Nanobody mutations at the surface of phosphohistidine phosphatase SixA

Target, SixA from Flavobacteriaceae (possibly one domain of the protein): MKTNKTIQFFRHAKSSWKHNLPDHDRPLKQRGINDIKLMSNYLKTNFLIPDLILSSTANRAKTTAQLFIGNLQLTEVSFCLKKELYDFSGESVLNQIKNCDNSVNVLAIFGHNFAITELSNILGDKYIENVTTSGFVQIEFEQNCWQKVKNGKTQKIVFPKLLK

Starting binder, a 116-residue nanobody: EVQLVESGGGQVETGGSLRLSCQASGSISSFRTLAWFRQRPGKEREFVATIRVPGDHTTYGSSVKGRFTISRDNAKSTVYLQMNSLKPEDTAVYYCYALLGLDFSWGQGTQVTVSS

The site combines helical target residues, including Glu91, Leu94, Phe114, Glu118, Asn121 and Ile122, with loop residues such as Tyr86, Phe88, Ser89, Gly90, Tyr127 and Glu129. Numbering is sequential along each chain and follows no antibody scheme. All structures and binding effects here are computed, not measured. Mutations are always in the binder, and each mutant is built on and compared with the baseline, the best design up to that point.

V53I adds a methylene group to CDR2 Val53, which has no stable contact with the target. The modelled interface improves, and the mutant becomes the baseline. Ile53 makes no lasting contact either, so the contacts do not explain the gain. An indirect effect on the shape of the loop is possible.

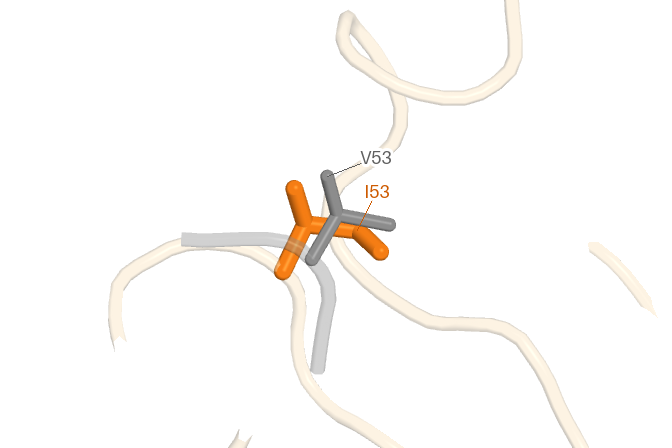
V53I, with no target residue near enough to draw; in the close-ups the old side chain is gray, the new one orange and target residues blue. The close-ups each come from a single predicted structure, whose polar contacts are dashed; the text counts only contacts that most of the models share.

T59Y/F104N changes CDR2 Thr59, which grazes target Glu129, and CDR3 Phe104, which lies against target Gly90, Glu91 and Leu94. This mutant is predicted to bind much more weakly and is dropped. It has no reliable pose from which to read new contacts. A small polar amide is probably a poor substitute for a ring covering glycine and leucine, although Tyr59 may share the blame.

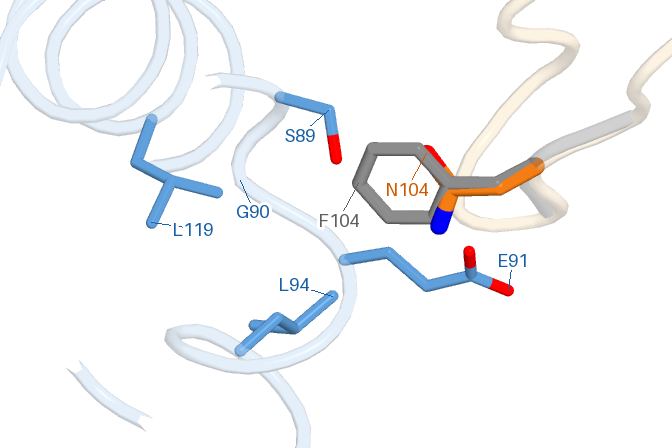
F104N overlaid on the baseline pose, with target Ser89, Gly90, Glu91, Leu94 and Leu119.

T59D/Y97T puts an acid in place of Thr59, at the edge of target Glu129, and shortens CDR3 Tyr97, which hydrogen bonds to the backbone of target Ser89 and rests on Phe114. The pair comes out ahead in the prediction and is carried forward. Neither new residue holds a steady contact. Binder Phe37 gains target Phe88, while binder Leu99 loses Glu118 and binder Phe104 loses Leu94. The nanobody may settle a little differently, but these changes do not clearly account for the result or single out either mutation.

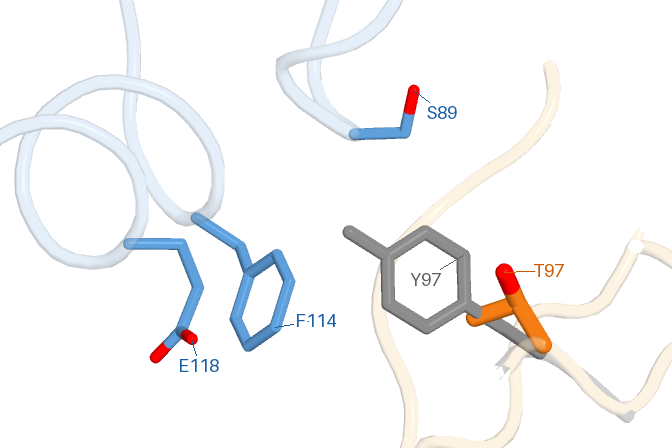
Y97T beside target Ser89, Phe114 and Glu118.

R52L/L102F replaces CDR2 Arg52, which forms a salt bridge with target Glu118 and lies along Tyr127, and CDR3 Leu102, which touches target Ile122. The modelled interface deteriorates sharply, and the baseline stays. No dependable pose emerges. Leucine cannot pair with a carboxylate, so the missing salt bridge is a likely cause, though crowding by the larger Phe102 could also contribute.

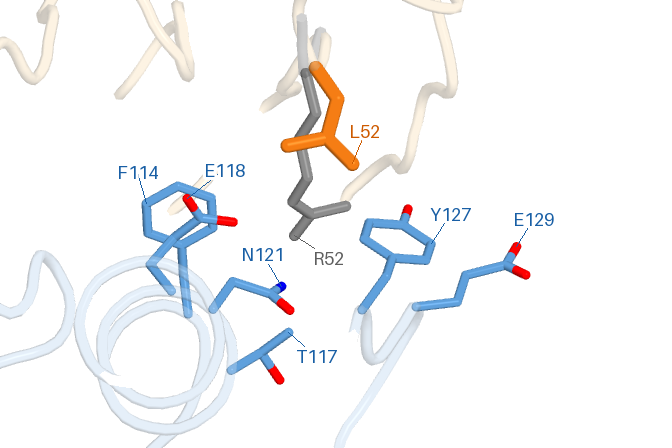
R52L overlaid on the baseline pose, with target Phe114, Glu118, Tyr127 and their neighbors.

T33Y enlarges CDR1 Thr33, which sits against target Glu118. The mutant underperforms badly in silico and is not kept. Tyr33 meets target Phe114 instead of Glu118, and binder Leu102 moves from target Ile122 to Leu94. The ring seems too large for this position, gaining an aromatic partner at the cost of disturbing the fit around it.

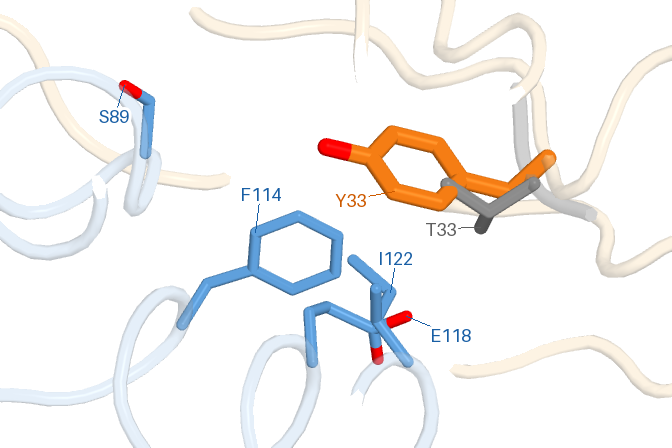
T33Y among target Ser89, Phe114, Glu118 and Ile122.

G55Q/T97Y/L99V changes CDR2 Gly55 and CDR3 Thr97, neither in steady contact with the target, along with CDR3 Leu99, which leans on target Ile122. The combination is predicted to bind more tightly and becomes the baseline. The restored Tyr97 again hydrogen bonds to the backbone of target Ser89 and packs against Ser89 and Phe114. Gln55 finds no regular partner, and Val99 only brushes target Glu118. Elsewhere, binder His57 gains a hydrogen bond to target Tyr127, and binder Phe104 recovers Leu94. Tyrosine is a plausible contributor, but the credit cannot be divided, and the earlier gain came with its removal.

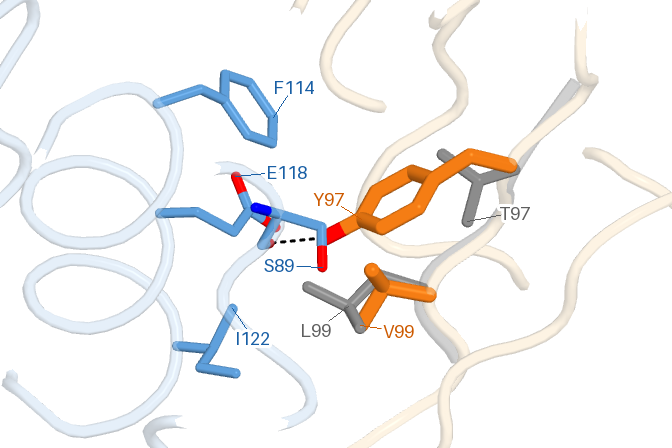
T97Y and L99V with target Ser89, Phe114, Glu118 and Ile122.

R32W puts an indole in place of CDR1 Arg32, which rests on target Ile122. The mutant falls far behind in the prediction and is discarded. Trp32 has no stable target contact despite its large hydrophobic surface. The flexible arginine chain can apparently lie against the isoleucine in a way that the broad, rigid indole cannot.

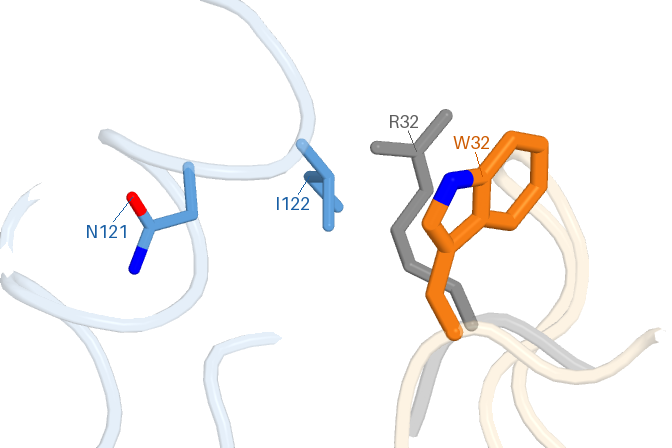
R32W next to target Asn121 and Ile122.

F104K swaps the binder's ring over target Gly90, Glu91 and Leu94 for a positively charged chain. It is predicted to bind far worse, so Phe104 stays. The model cannot place this mutant with confidence. Lysine could in principle pair with Glu91, but the result suggests that this patch needs nonpolar cover more than an opposite charge. As a single mutation, it ties the loss to position 104.

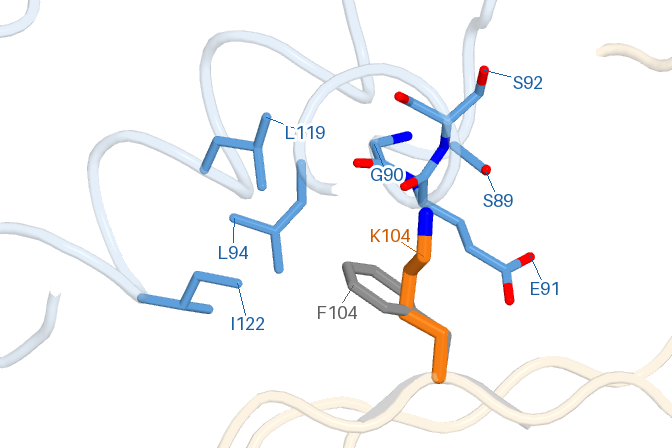
F104K overlaid on the baseline pose, with target Gly90, Glu91, Leu94 and nearby residues.

T50V/Y97R alters two binder residues that touch target Phe114: CDR2 Thr50, and Tyr97, which also packs against Ser89 and bonds to its backbone. The modelled interface deteriorates, and both mutations are dropped. Val50 still touches Phe114. Arg97 keeps the backbone hydrogen bond and adds a salt bridge to target Glu118, but gives up the packing. Binder Arg32 also gains a bond to the backbone of target Ile122, and binder Arg52 reaches Phe114. The added polar contacts may not repay the loss of the tyrosine ring, although losing the hydroxyl of Thr50 could matter too.

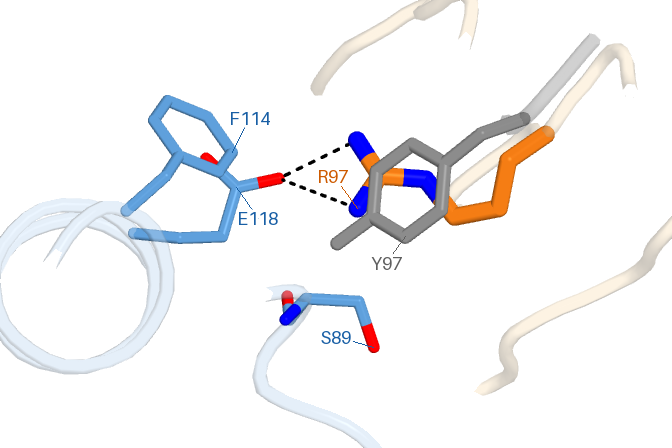
Y97R with target Ser89, Phe114 and Glu118.

R32N/D59T/V99L shortens Arg32, which lies on target Ile122, and returns two positions to their starting residues: Asp59, with no steady contact, and Val99, in light contact with target Glu118. The mutant is predicted to bind more weakly and is set aside. Asn32 no longer holds the target, Thr59 skims Glu129, and Leu99 meets Ile122. Binder Leu102 gains target Leu94, while binder Tyr97 loses its packing on Ser89. As with tryptophan, the loss of contact at position 32 may be responsible, but the reversions could play a part.

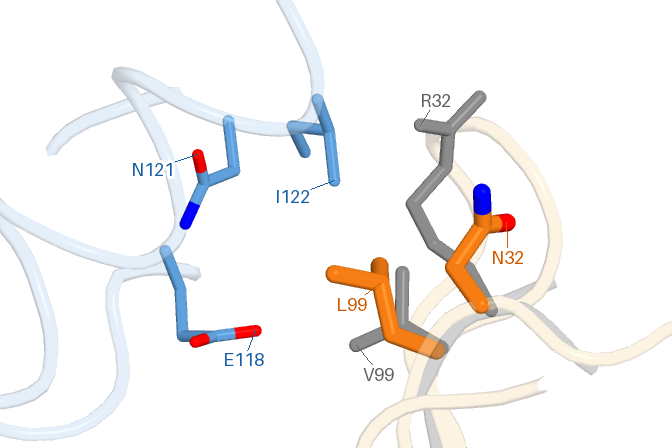
V99L and R32N with target Glu118, Asn121 and Ile122.

R32K/L102I/F104N makes conservative changes to binder Arg32 and Leu102, both on target Ile122, and puts an amide in place of Phe104, over target Gly90, Glu91 and Leu94. It underperforms by a wide margin in silico, leaving the baseline as it is. No convincing pose is found. Losing Phe104 is the likeliest cause, given the lysine result, so little can be concluded about Lys32 or Ile102.

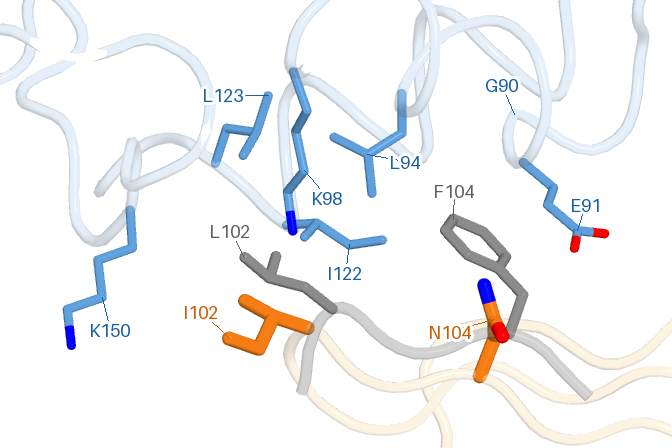
F104N and L102I with target Gly90, Glu91, Leu94, Ile122, Lys150 and their neighbors.

D56N removes the charge from CDR2 Asp56, which has no regular partner on the target. The mutant outperforms the baseline in silico and replaces it. Asn56 also stays out of steady contact, but the adjacent binder Gln55 now lies against target Tyr127. The neutral residue may let the loop settle closer to a surface that carries the acidic Glu118 and Glu129.

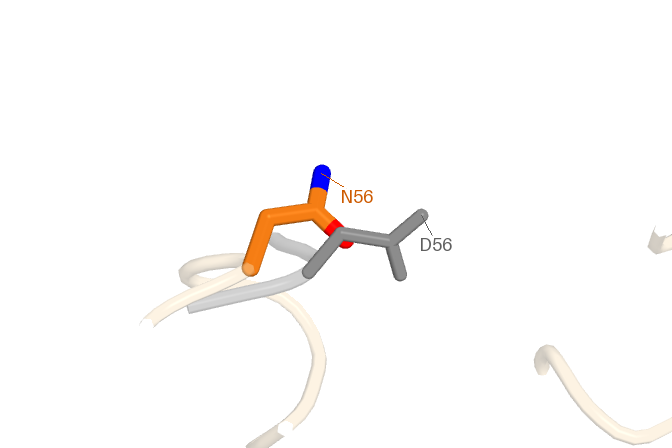
D56N, with no target residue close enough to be shown.

R52K exchanges one positive residue for another where binder Arg52 pairs with target Glu118 and rests on Tyr127. The mutant comes out behind in the prediction, and arginine is retained. Lys52 preserves the salt bridge but not the Tyr127 contact, and binder Arg32 loses a hydrogen bond to the backbone of target Asn121. Charge alone seems insufficient: the flat guanidinium group of arginine can pair with an acid while lying against an aromatic ring, which lysine does less well.

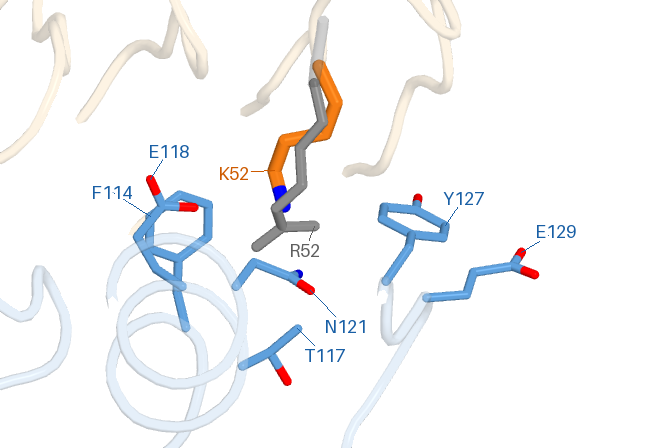
R52K with target Glu118, Tyr127, Glu129 and surrounding residues.

Y97F/V99D takes the hydroxyl from Tyr97, which bonds to the backbone of target Ser89 and contacts Ser89 and Phe114, and puts an acid at Val99, which in this baseline touches target Ile122. Predicted binding is much weaker, and the mutant is not adopted. The nanobody takes a different pose, with Phe97 against target Tyr42 and Asp99 forming a hydrogen bond to Tyr42 and a salt bridge to Lys156. A carboxylate near Ile122 and Glu118 probably disfavors the original pose, and the missing hydroxyl may add to that.

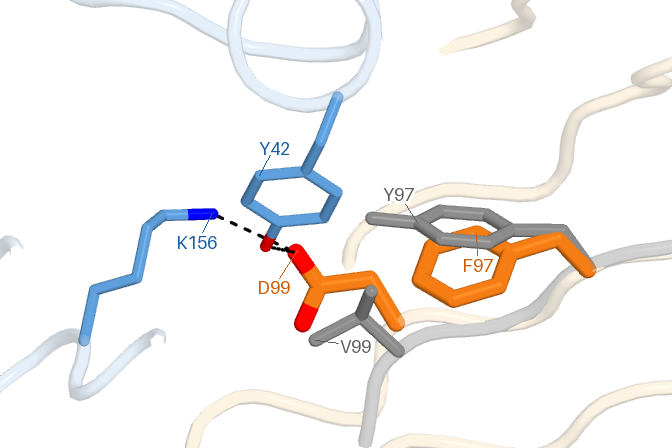
Y97F and V99D with target Tyr42 and Lys156, the old binder overlaid on the mutant's pose.

R32Y places a phenol ring at binder Arg32, which rests on target Ile122 and hydrogen bonds to the backbone of Asn121. The modelled interface is about as good as before, and the baseline keeps arginine. Tyr32 packs against both Asn121 and Ile122. Binder Arg52 gains a bond to the backbone of target Glu129, while binder His57 loses its bond to Tyr127. Taken with the tryptophan and asparagine mutants, this suggests that reaching Ile122 matters more here than a positive charge.

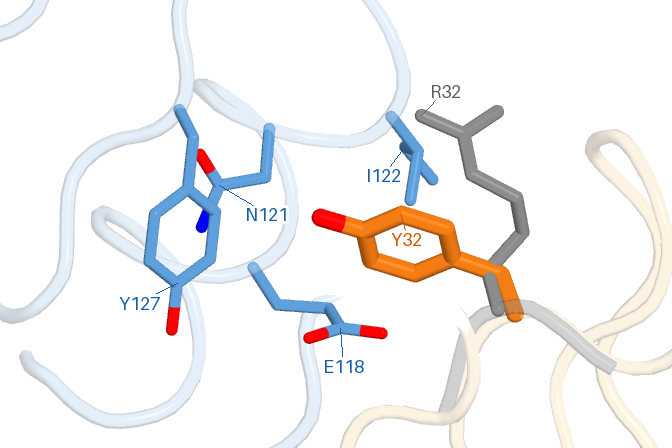
R32Y with target Glu118, Asn121, Ile122 and Tyr127.

F104D introduces an acid at binder Phe104, whose contacts now cover target Gly90, Glu91, Leu94 and Ile122. The mutant is predicted to bind far more weakly and is dropped. Its pose is too uncertain to interpret. Aspartate would leave the nonpolar patch uncovered and bring a like charge near Glu91. Since lysine and the asparagine mutants also fare poorly, the common problem is probably the loss of the hydrophobic ring.

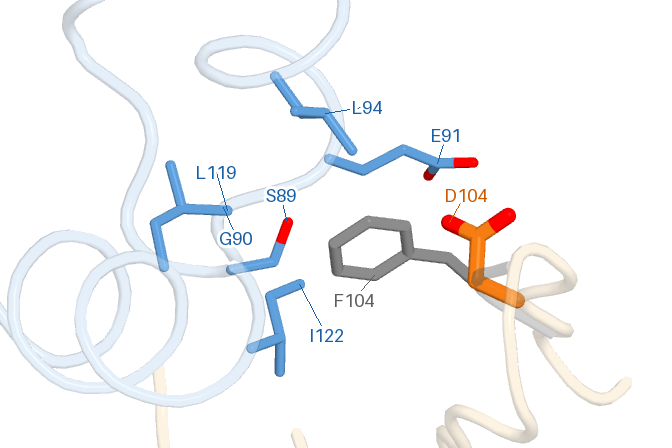
F104D overlaid on the baseline pose, with target Gly90, Glu91, Leu94, Ile122 and nearby residues.

T50Q/V99L/G101Y enlarges three binder residues: Thr50 on target Phe114, Val99 on target Ile122, and CDR3 Gly101, which just reaches Ile122. The modelled interface deteriorates severely, and the baseline is unchanged. The model finds no trustworthy arrangement for the complex. Leu99 is compatible with the pose in earlier designs, so crowding by Gln50 or Tyr101, or the loss of glycine's backbone freedom, is the more likely cause.

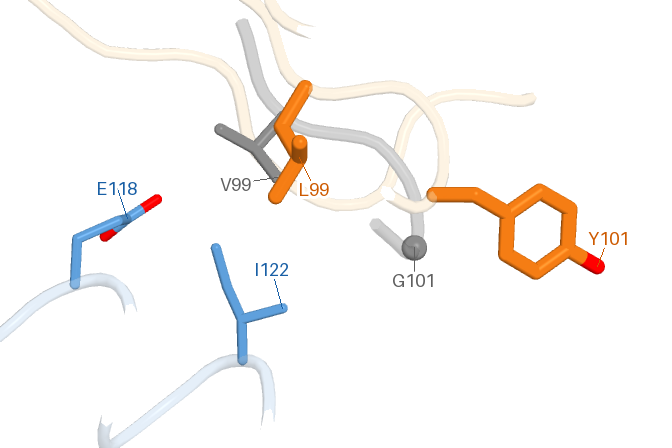
V99L and G101Y with target Glu118 and Ile122.

The best design overall is the baseline reached with D56N. It differs from the start by V53I/G55Q/D56N/T59D/L99V, is predicted to bind far better, and has a confidently modelled interface.

Final binder: EVQLVESGGGQVETGGSLRLSCQASGSISSFRTLAWFRQRPGKEREFVATIRIPQNHTDYGSSVKGRFTISRDNAKSTVYLQMNSLKPEDTAVYYCYAVLGLDFSWGQGTQVTVSS

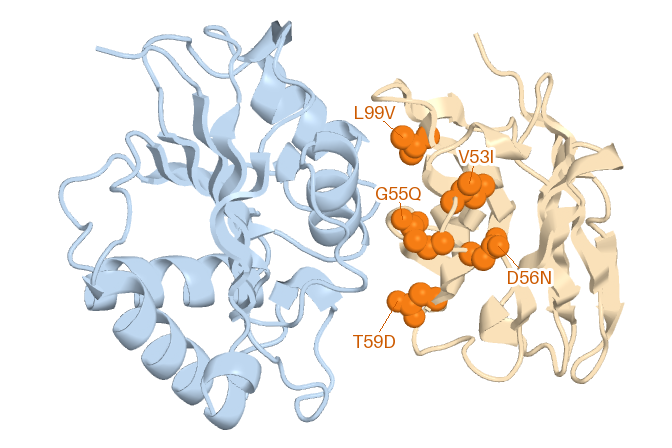
The whole final complex, with the target pale blue, the binder pale orange and the side chains that differ from the start as orange spheres.

The predictions favor a binder that keeps a hydrophobic ring, Phe104, over target Gly90, Glu91 and Leu94, and an arginine at 52 to engage both target Glu118 and Tyr127. Position 33 suits a small residue such as threonine, which hydrogen bonds to Glu118 in the final model. Target Ile122 is covered by binder Val99, Leu102 and Phe104 and by position 32, where arginine and tyrosine serve about equally. Target Phe114 is surrounded by binder Phe37, Phe47, Thr50 and Tyr97, the last also bonding to the Ser89 backbone, although threonine is tolerated at 97. Framework Trp106 and Glu44, never mutated here, contact target Glu91 and Tyr86 respectively.

The predictions argue against polar or charged residues at 104, lysine at 52, tyrosine at 33 and tryptophan at 32. Evidence against an acid at 99, leucine at 52 or extra bulk at 50 and 101 comes only from combined mutations. The clearest predicted gains come from subtle CDR2 changes outside direct contact, namely Ile53 and a neutral Asn56, made with the central contacts left in place.